The target is a DUF1617 family protein from Vagococcus: MLLNLKNKQLVSIINFLNKLELKTKESRSRSKLSNLFTEKLEELQRDEKDLLVRFSNKDGEGNPVMIGQNYDIPQETENEWIEERTALLNETISVDCSELKVHTERLTSVLNELDMILKDEDAIAYDVLLDQLEKEGDE

The starting nanobody, numbered sequentially rather than by an antibody scheme: QVQLQESGGGLVQAGGSLRLSCAVSGISFRLAFVYWYRQAPGKQRELVAIIFTPVGIRYADSAKGRFTISRDNTKNTVYLQMDNLKPEDTAVYYCNARLDGEDYWGQGTQVTVSS

Predicted starting complex, target first:
Amino acid sequence: MLLNLKNKQLVSIINFLNKLELKTKESRSRSKLSNLFTEKLEELQRDEKDLLVRFSNKDGEGNPVMIGQNYDIPQETENEWIEERTALLNETISVDCSELKVHTERLTSVLNELDMILKDEDAIAYDVLLDQLEKEGDE
Amino acid sequence: QVQLQESGGGLVQAGGSLRLSCAVSGISFRLAFVYWYRQAPGKQRELVAIIFTPVGIRYADSAKGRFTISRDNTKNTVYLQMDNLKPEDTAVYYCNARLDGEDYWGQGTQVTVSS
């Protein structure tokens, strides 16, 4: 089973999964899937950092200018950076769950029986994740 | 539905401080950029500060050294700390969130600095 997600959906899906209060086996299945999404998030974070470094102001030694922990993004490069970042966030990635069939099935059951009030990012994350888990097989 | 709620405005004497808040809901806050603008009566809206994601910042010249923008991802809130306020800072302050080419605006909060 391949889950097709946009990079921008990873954080909200991980945060949603981590809010679930689950018993032993269900919690293990949640963690198995959350770990795969976290690996993809780490890839995204590296790519985001590369963009920030590329588009930030540089000091006399060629290092990014920092204001505290933040990159200084000048007006001159802001639009190009936003364009590249938007493209990165909207890229579709595939998460390979083929070795986790028991866990994807268990998590699907958890989500279908979930008794909690969902709003905002959690509602979106629930819909996106469940739609992917319940899609008919890959073609 | 996206909601931006500014708060923390009010009346303050010159030299005083205020902290504005912008609470954001209905979008992925961690992905959104947040801009603070201000508009004085009869003037055009002007940029004050920007906080980008994941970690980026810019200040307008008028704000440098006096204003500090920050964000709290656990509260989905952006702050504008305004120190050493001057009568010229009197304006309605607006937060603006941008995500995926869409703009979302709050209703504004009034800041009045008396001499």

All structures and binding effects here were computed, and none is an experimental finding.

## Design 1

Leu31→Phe + Ile57→Phe enlarged two binder residues. Leu31 in CDR1 lay against the target's Lys8 and Leu89, and Ile57 in CDR2 against its Ile67 and Asn70. Predicted binding was severely impaired. The nanobody could no longer be placed reliably, perhaps because one or both rings were too bulky.

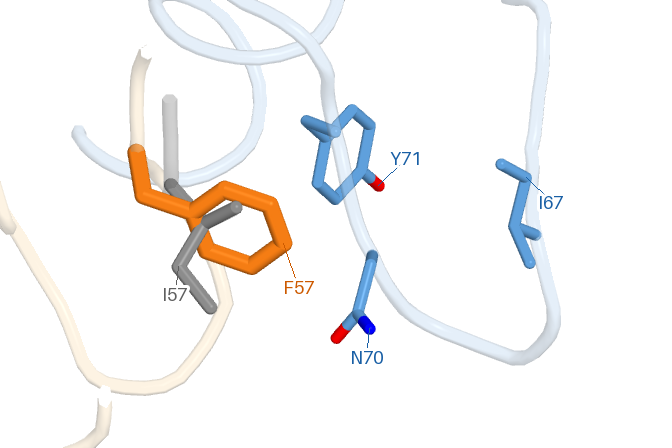
Ile57→Phe beside Ile67, Asn70 and Tyr71, with the old side chain gray, the new one orange and target residues blue. Each close-up shows one of several predicted models, with close polar atoms joined by dashes; the text goes by what most predictions agree on, which may be fewer bonds.

## Design 2

Thr53→Asp + Ile57→Thr made CDR2 more polar. Thr53 had hydrogen-bonded to the target's Arg85 through both backbone and side chain, while Ile57 rested on Ile67. The binding outlook was strongly negative, with no dependable model of the complex. Aspartate might seem a natural partner for arginine, but its effect could not be separated from the loss of hydrophobic surface at 57.

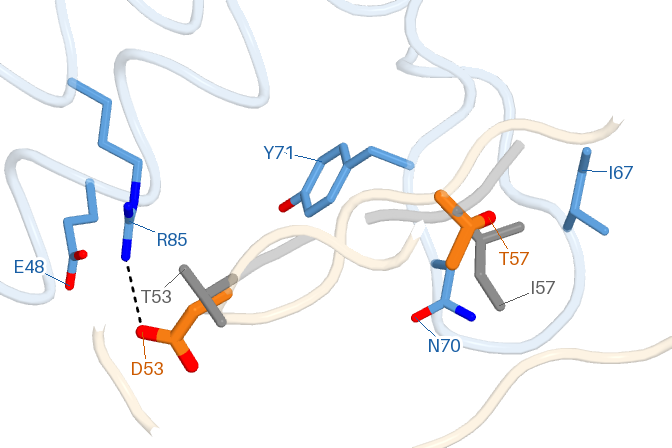
Thr53→Asp + Ile57→Thr, with target Ile67, Asn70, Tyr71 and Arg85.

## Design 3

Phe33→Tyr added a hydroxyl to a CDR1 ring that sat against the target's Trp81, Ile82 and Arg85. The computed verdict was highly beneficial, making this the best design so far. Tyr33 kept Ile82 and hydrogen-bonded to Arg85, which probably preferred a polar partner. Elsewhere, binder Tyr35, Pro54 and Tyr59 gained packing against Glu78, Arg85 and Ile67 respectively, although binder residues 29 and 31 lost backbone hydrogen bonds.

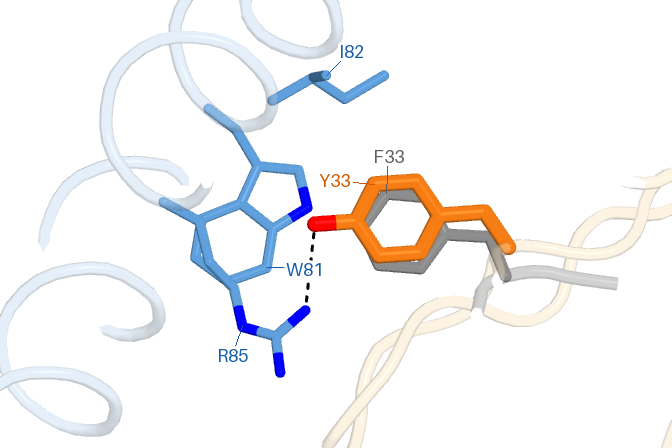
Phe33→Tyr among target Trp81, Ile82 and Arg85.

## Design 4

Leu31→Met + Thr53→Asn + Ile57→Leu + Arg58→Lys were fairly conservative swaps. The first three old residues touched the target's Lys8, Arg85 and Ile67 respectively, and Arg58 in CDR2 formed a salt bridge with Glu78. The combination was expected to lower affinity sharply. No convincing complex emerged, so similar chemistry was not enough, though no single swap could be blamed.

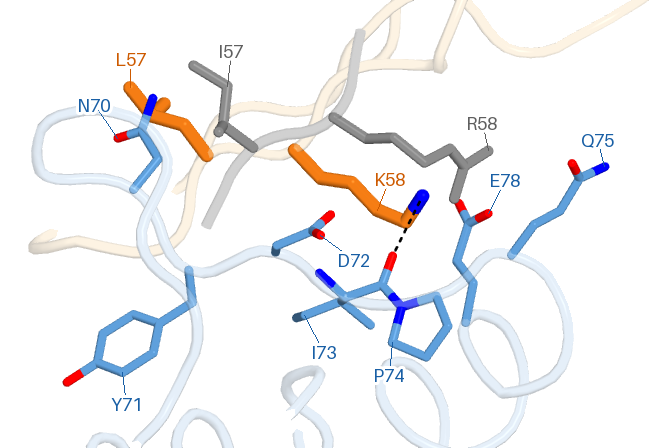
Ile57→Leu + Arg58→Lys along target Asn70 to Gln75 and Glu78.

## Design 5

Asp100→Thr removed a CDR3 charge that had paired with the target's Lys8. Modelled binding was badly impaired. Thr100 only grazed the lysine, and with nothing else swapped, the lost salt bridge was the likely cause.

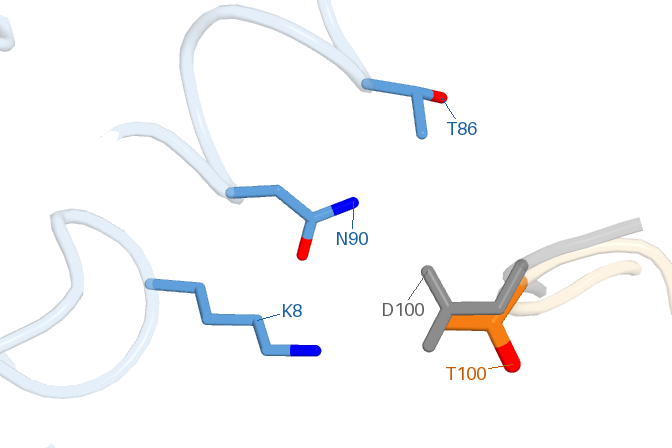
Asp100→Thr near target Lys8, Thr86 and Asn90.

## Design 6

Arg30→Asp + Phe52→Leu + Thr53→Leu + Gly56→Ile altered CDR1 and CDR2. Arg30 had paired with the target's Glu121, Phe52 lay on Ile73, Glu78 and Trp81, Thr53 held Arg85, and Gly56 skimmed Asn70, Tyr71 and Ile73. The binding outlook was very poor, and the binding mode became uncertain. Losing a ring, losing a hydroxyl or crowding the glycine position could each have contributed, as could the reversed charge.

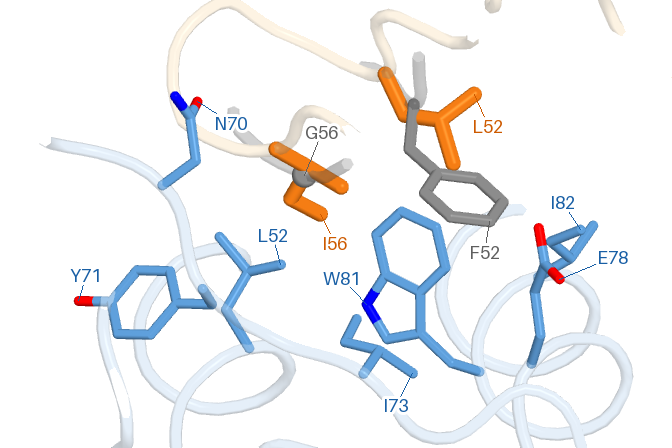
Phe52→Leu + Gly56→Ile, with target Asn70, Tyr71, Ile73, Glu78 and Trp81.

## Design 7

Phe52→Leu + Pro54→Phe moved an aromatic ring along CDR2. Phe52 had covered the target's Ile73, Glu78 and Trp81, and Pro54 nestled against Glu48, Leu52 and Arg85. The computed verdict was heavily detrimental, with no trustworthy placement. Leucine may have underfilled the first site, or the loop may have needed proline's compact, rigid shape.

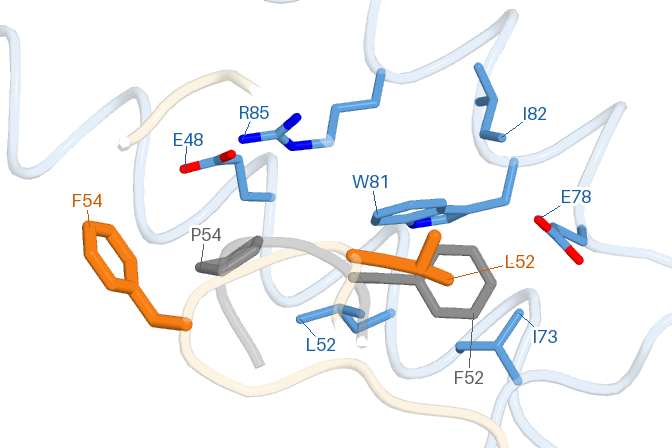
Phe52→Leu + Pro54→Phe, with target Glu48, Leu52, Ile73, Trp81 and Arg85.

## Design 8

Thr53→Arg replaced the binder's small hydrogen-bonding partner for target Arg85. This swap was expected to cut affinity steeply. By itself it left the complex without a reliable model, plausibly because it put a long, positive side chain beside another arginine.

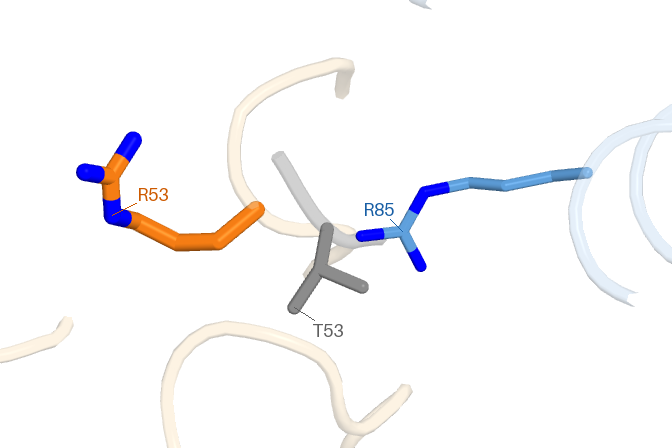
Thr53→Arg beside target Arg85.

## Design 9

Tyr33→Arg replaced the residue that touched the target's Ile82 and hydrogen-bonded to Arg85. Predicted binding was greatly impaired. Arg33 still reached Ile82, but the hydrogen bond disappeared, as did binder Arg58's bond to the Ile73 backbone. Again, a positive charge seemed unwelcome near Arg85.

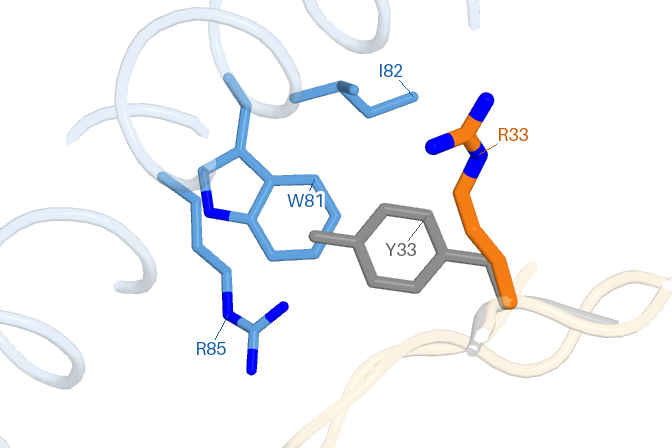
Tyr33→Arg among target Trp81, Ile82 and Arg85.

## Design 10

Phe52→Tyr + Thr53→Met added a hydroxyl to the ring on target Ile73, Glu78 and Trp81, and removed the one bonded to Arg85. The outlook for binding was decidedly negative. Tyr52 kept its packing and gained a hydrogen bond to Glu78, but Met53 held Arg85 only through its backbone, and binder Pro54 lost contact with that arginine. Those losses may have outweighed the gains.

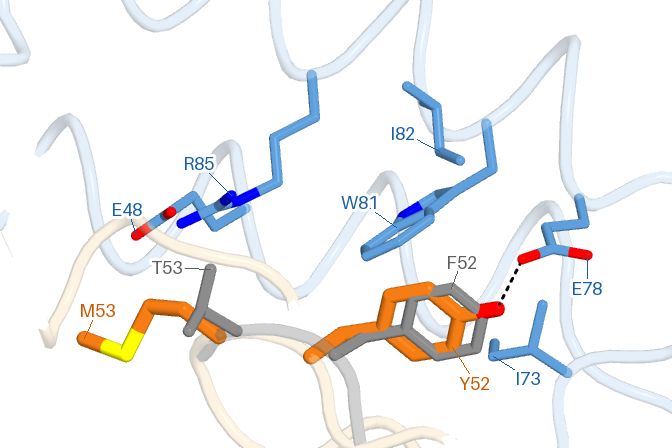
Phe52→Tyr + Thr53→Met, with target Ile73, Glu78, Trp81 and Arg85.

## Design 11

Val55→Ser + Ile57→Val trimmed two CDR2 residues whose backbones paired with the target loop at Tyr71 and Ile73. Val55 also leaned on Tyr71, and Ile57 on Ile67 and Asn70. The computed verdict was beneficial, and this became the best design so far. The backbone pairing survived and Val57 kept its packing, while Ser55 gave up its own. Smaller side chains may have eased the fit, but no new contact explained the gain.

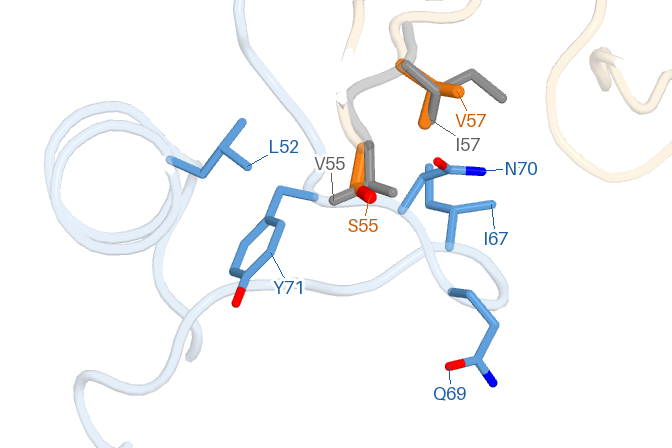
Val55→Ser + Ile57→Val beside target Ile67, Gln69, Asn70 and Tyr71.

## Design 12

Arg30→Asp + Tyr33→Leu + Ser55→Arg + Val57→Thr came next. Arg30 by now only rested on the target's Val11, Tyr33 bonded to Arg85, Ser55 paired with the Tyr71 backbone, and Val57 touched Ile67. The swaps were expected to weaken affinity considerably. Asp30 kept Val11, but Leu33 lost the Arg85 bond, Arg55 came close to the like-charged target Lys49, and Thr57 lost Ile67. Any of those three could have hurt.

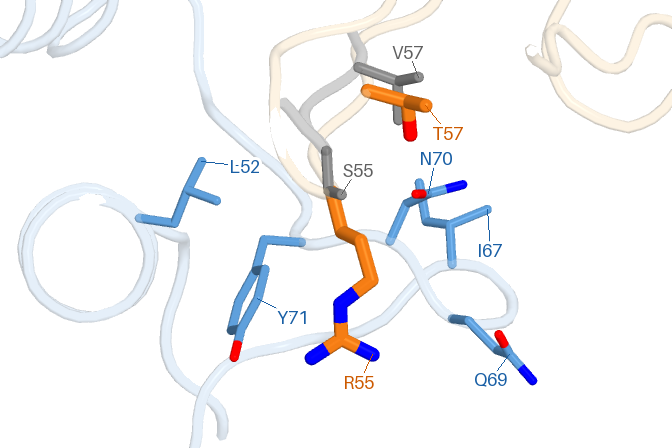
Ser55→Arg + Val57→Thr, with target Leu52, Ile67, Asn70 and Tyr71.

## Design 13

Arg30→Tyr + Tyr35→Phe + Ser55→Thr + Arg58→Ser changed both binder residues bonded to the target's Glu78, Tyr35 and Arg58, along with those at Val11 and Tyr71. Modelled binding was impaired, though less than in the earlier setbacks. Tyr30 gained hydrogen bonds to Glu48 and Arg85, Thr55 kept its backbone pairing, and Ser58 bonded to the Ile73 backbone. However, both bonds to Glu78 vanished and the unchanged Thr53 let go of Arg85, which probably cost more.

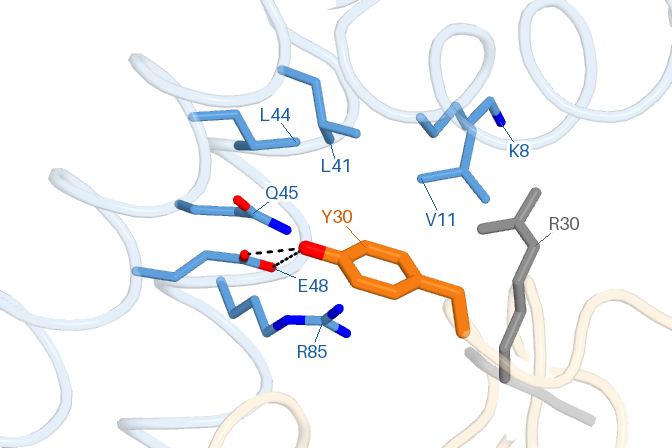
Arg30→Tyr, with target Lys8, Val11, Glu48 and Arg85.

## Design 14

Thr53→Tyr + Pro54→Lys enlarged the binder residues that bonded to target Arg85 and sat against Glu48 and Leu52. The binding outlook was markedly negative. Tyr53 lay on Glu48 and Arg85 without either hydrogen bond, and Lys54 merely brushed Gln45 and Asn70. This stretch of CDR2 appeared to need compact residues.

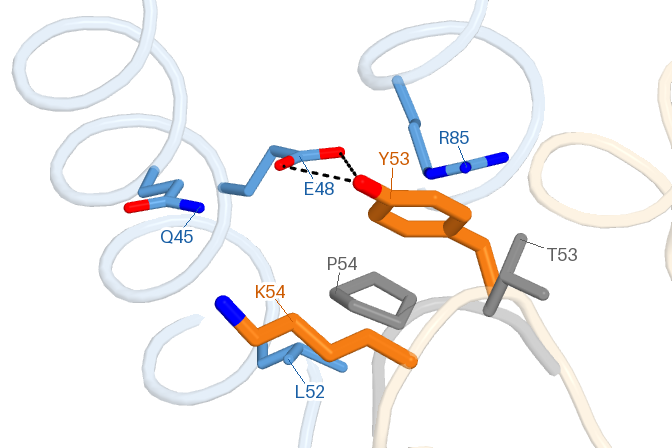
Thr53→Tyr + Pro54→Lys, with target Gln45, Glu48, Leu52 and Arg85.

## Design 15

Ser28→Ala + Arg30→Asp + Tyr33→Asp + Thr53→Ser made CDR1 more acidic and trimmed CDR2. Ser28 had hydrogen-bonded to the target's Glu121, Arg30 touched Val11, and Tyr33 and Thr53 both bonded to Arg85. The computed verdict was favorable, giving a new best design so far.

Ala28 packed against Glu121 and bonded to it through its backbone, Ser53 kept both Arg85 bonds, and binder Leu31 regained its backbone bond to that arginine, while Tyr35 lost its bond to Glu78. The aspartates made only glancing contacts, but both lay near Arg85, so a better charge match may have helped. No individual swap could take the credit.

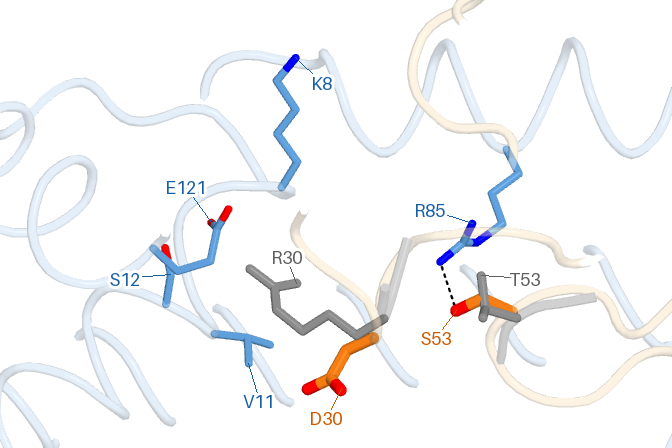
Arg30→Asp + Thr53→Ser, with target Lys8, Val11, Arg85 and Glu121.

## Design 16

Asp30→His + Ile50→Phe changed two lightly engaged binder residues, Asp30 near the target's Val11 and Arg85, and Ile50 near Glu78. The pair was expected to reduce affinity substantially. Yet His30 packed against Val11 and hydrogen-bonded to Glu121, and Phe50 met Glu78, so the contacts did not explain the result. Lost negative charge or crowding at Glu78 remained possibilities.

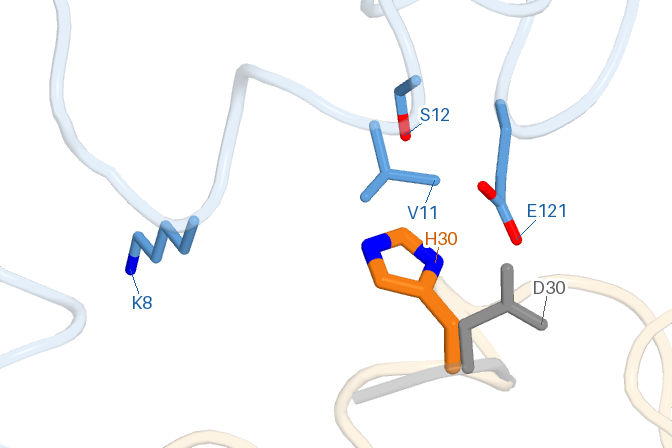
Asp30→His, with target Lys8, Val11, Ser12 and Glu121.

## What the predictions favored

Design 15 was the best overall, with a confidently modelled interface and far better predicted binding than the start. It carried Ala28, Asp30, Asp33, Ser53, Ser55 and Val57: QVQLQESGGGLVQAGGSLRLSCAVSGIAFDLADVYWYRQAPGKQRELVAIIFSPSGVRYADSAKGRFTISRDNTKNTVYLQMDNLKPEDTAVYYCNARLDGEDYWGQGTQVTVSS

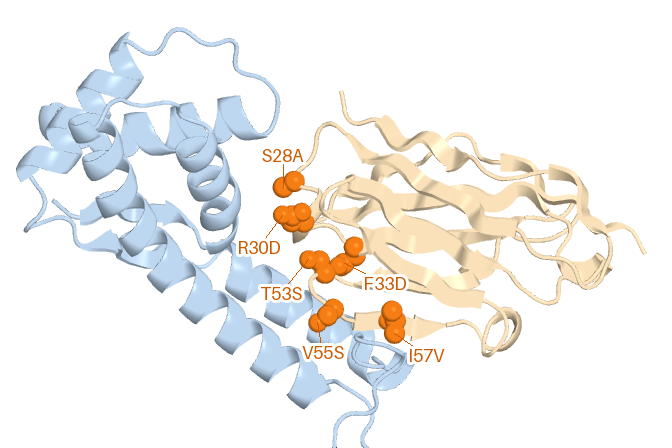
The final complex, with the target pale blue, the binder pale orange and side chains that differ from the start as orange spheres.

CDR2 carried most of the modelled interface. The predictions favored a small hydroxyl residue at binder position 53 to hold target Arg85, flanked by Phe52 on Ile73 and Trp81 and by compact Pro54 against Glu48 and Leu52. Small Ser55 and hydrophobic Val57 paired with the target backbone at Tyr71 and Ile73, and Arg58 supplied a salt bridge to Glu78. Outside CDR2, the models favored an acid at 100 for Lys8, Leu31 against that same lysine, Ala28 at Glu121, and tyrosine or, alongside other swaps, aspartate at 33.

The clearest things to avoid, each tested alone, were arginine at binder position 33 or 53 and loss of the acid at 100. Larger residues at 53 to 57, threonine at 57 and removal of both Glu78 partners also accompanied weaker predicted binding, though in combined swaps. Extra contacts elsewhere never made up for losing the hold of position 53 on Arg85.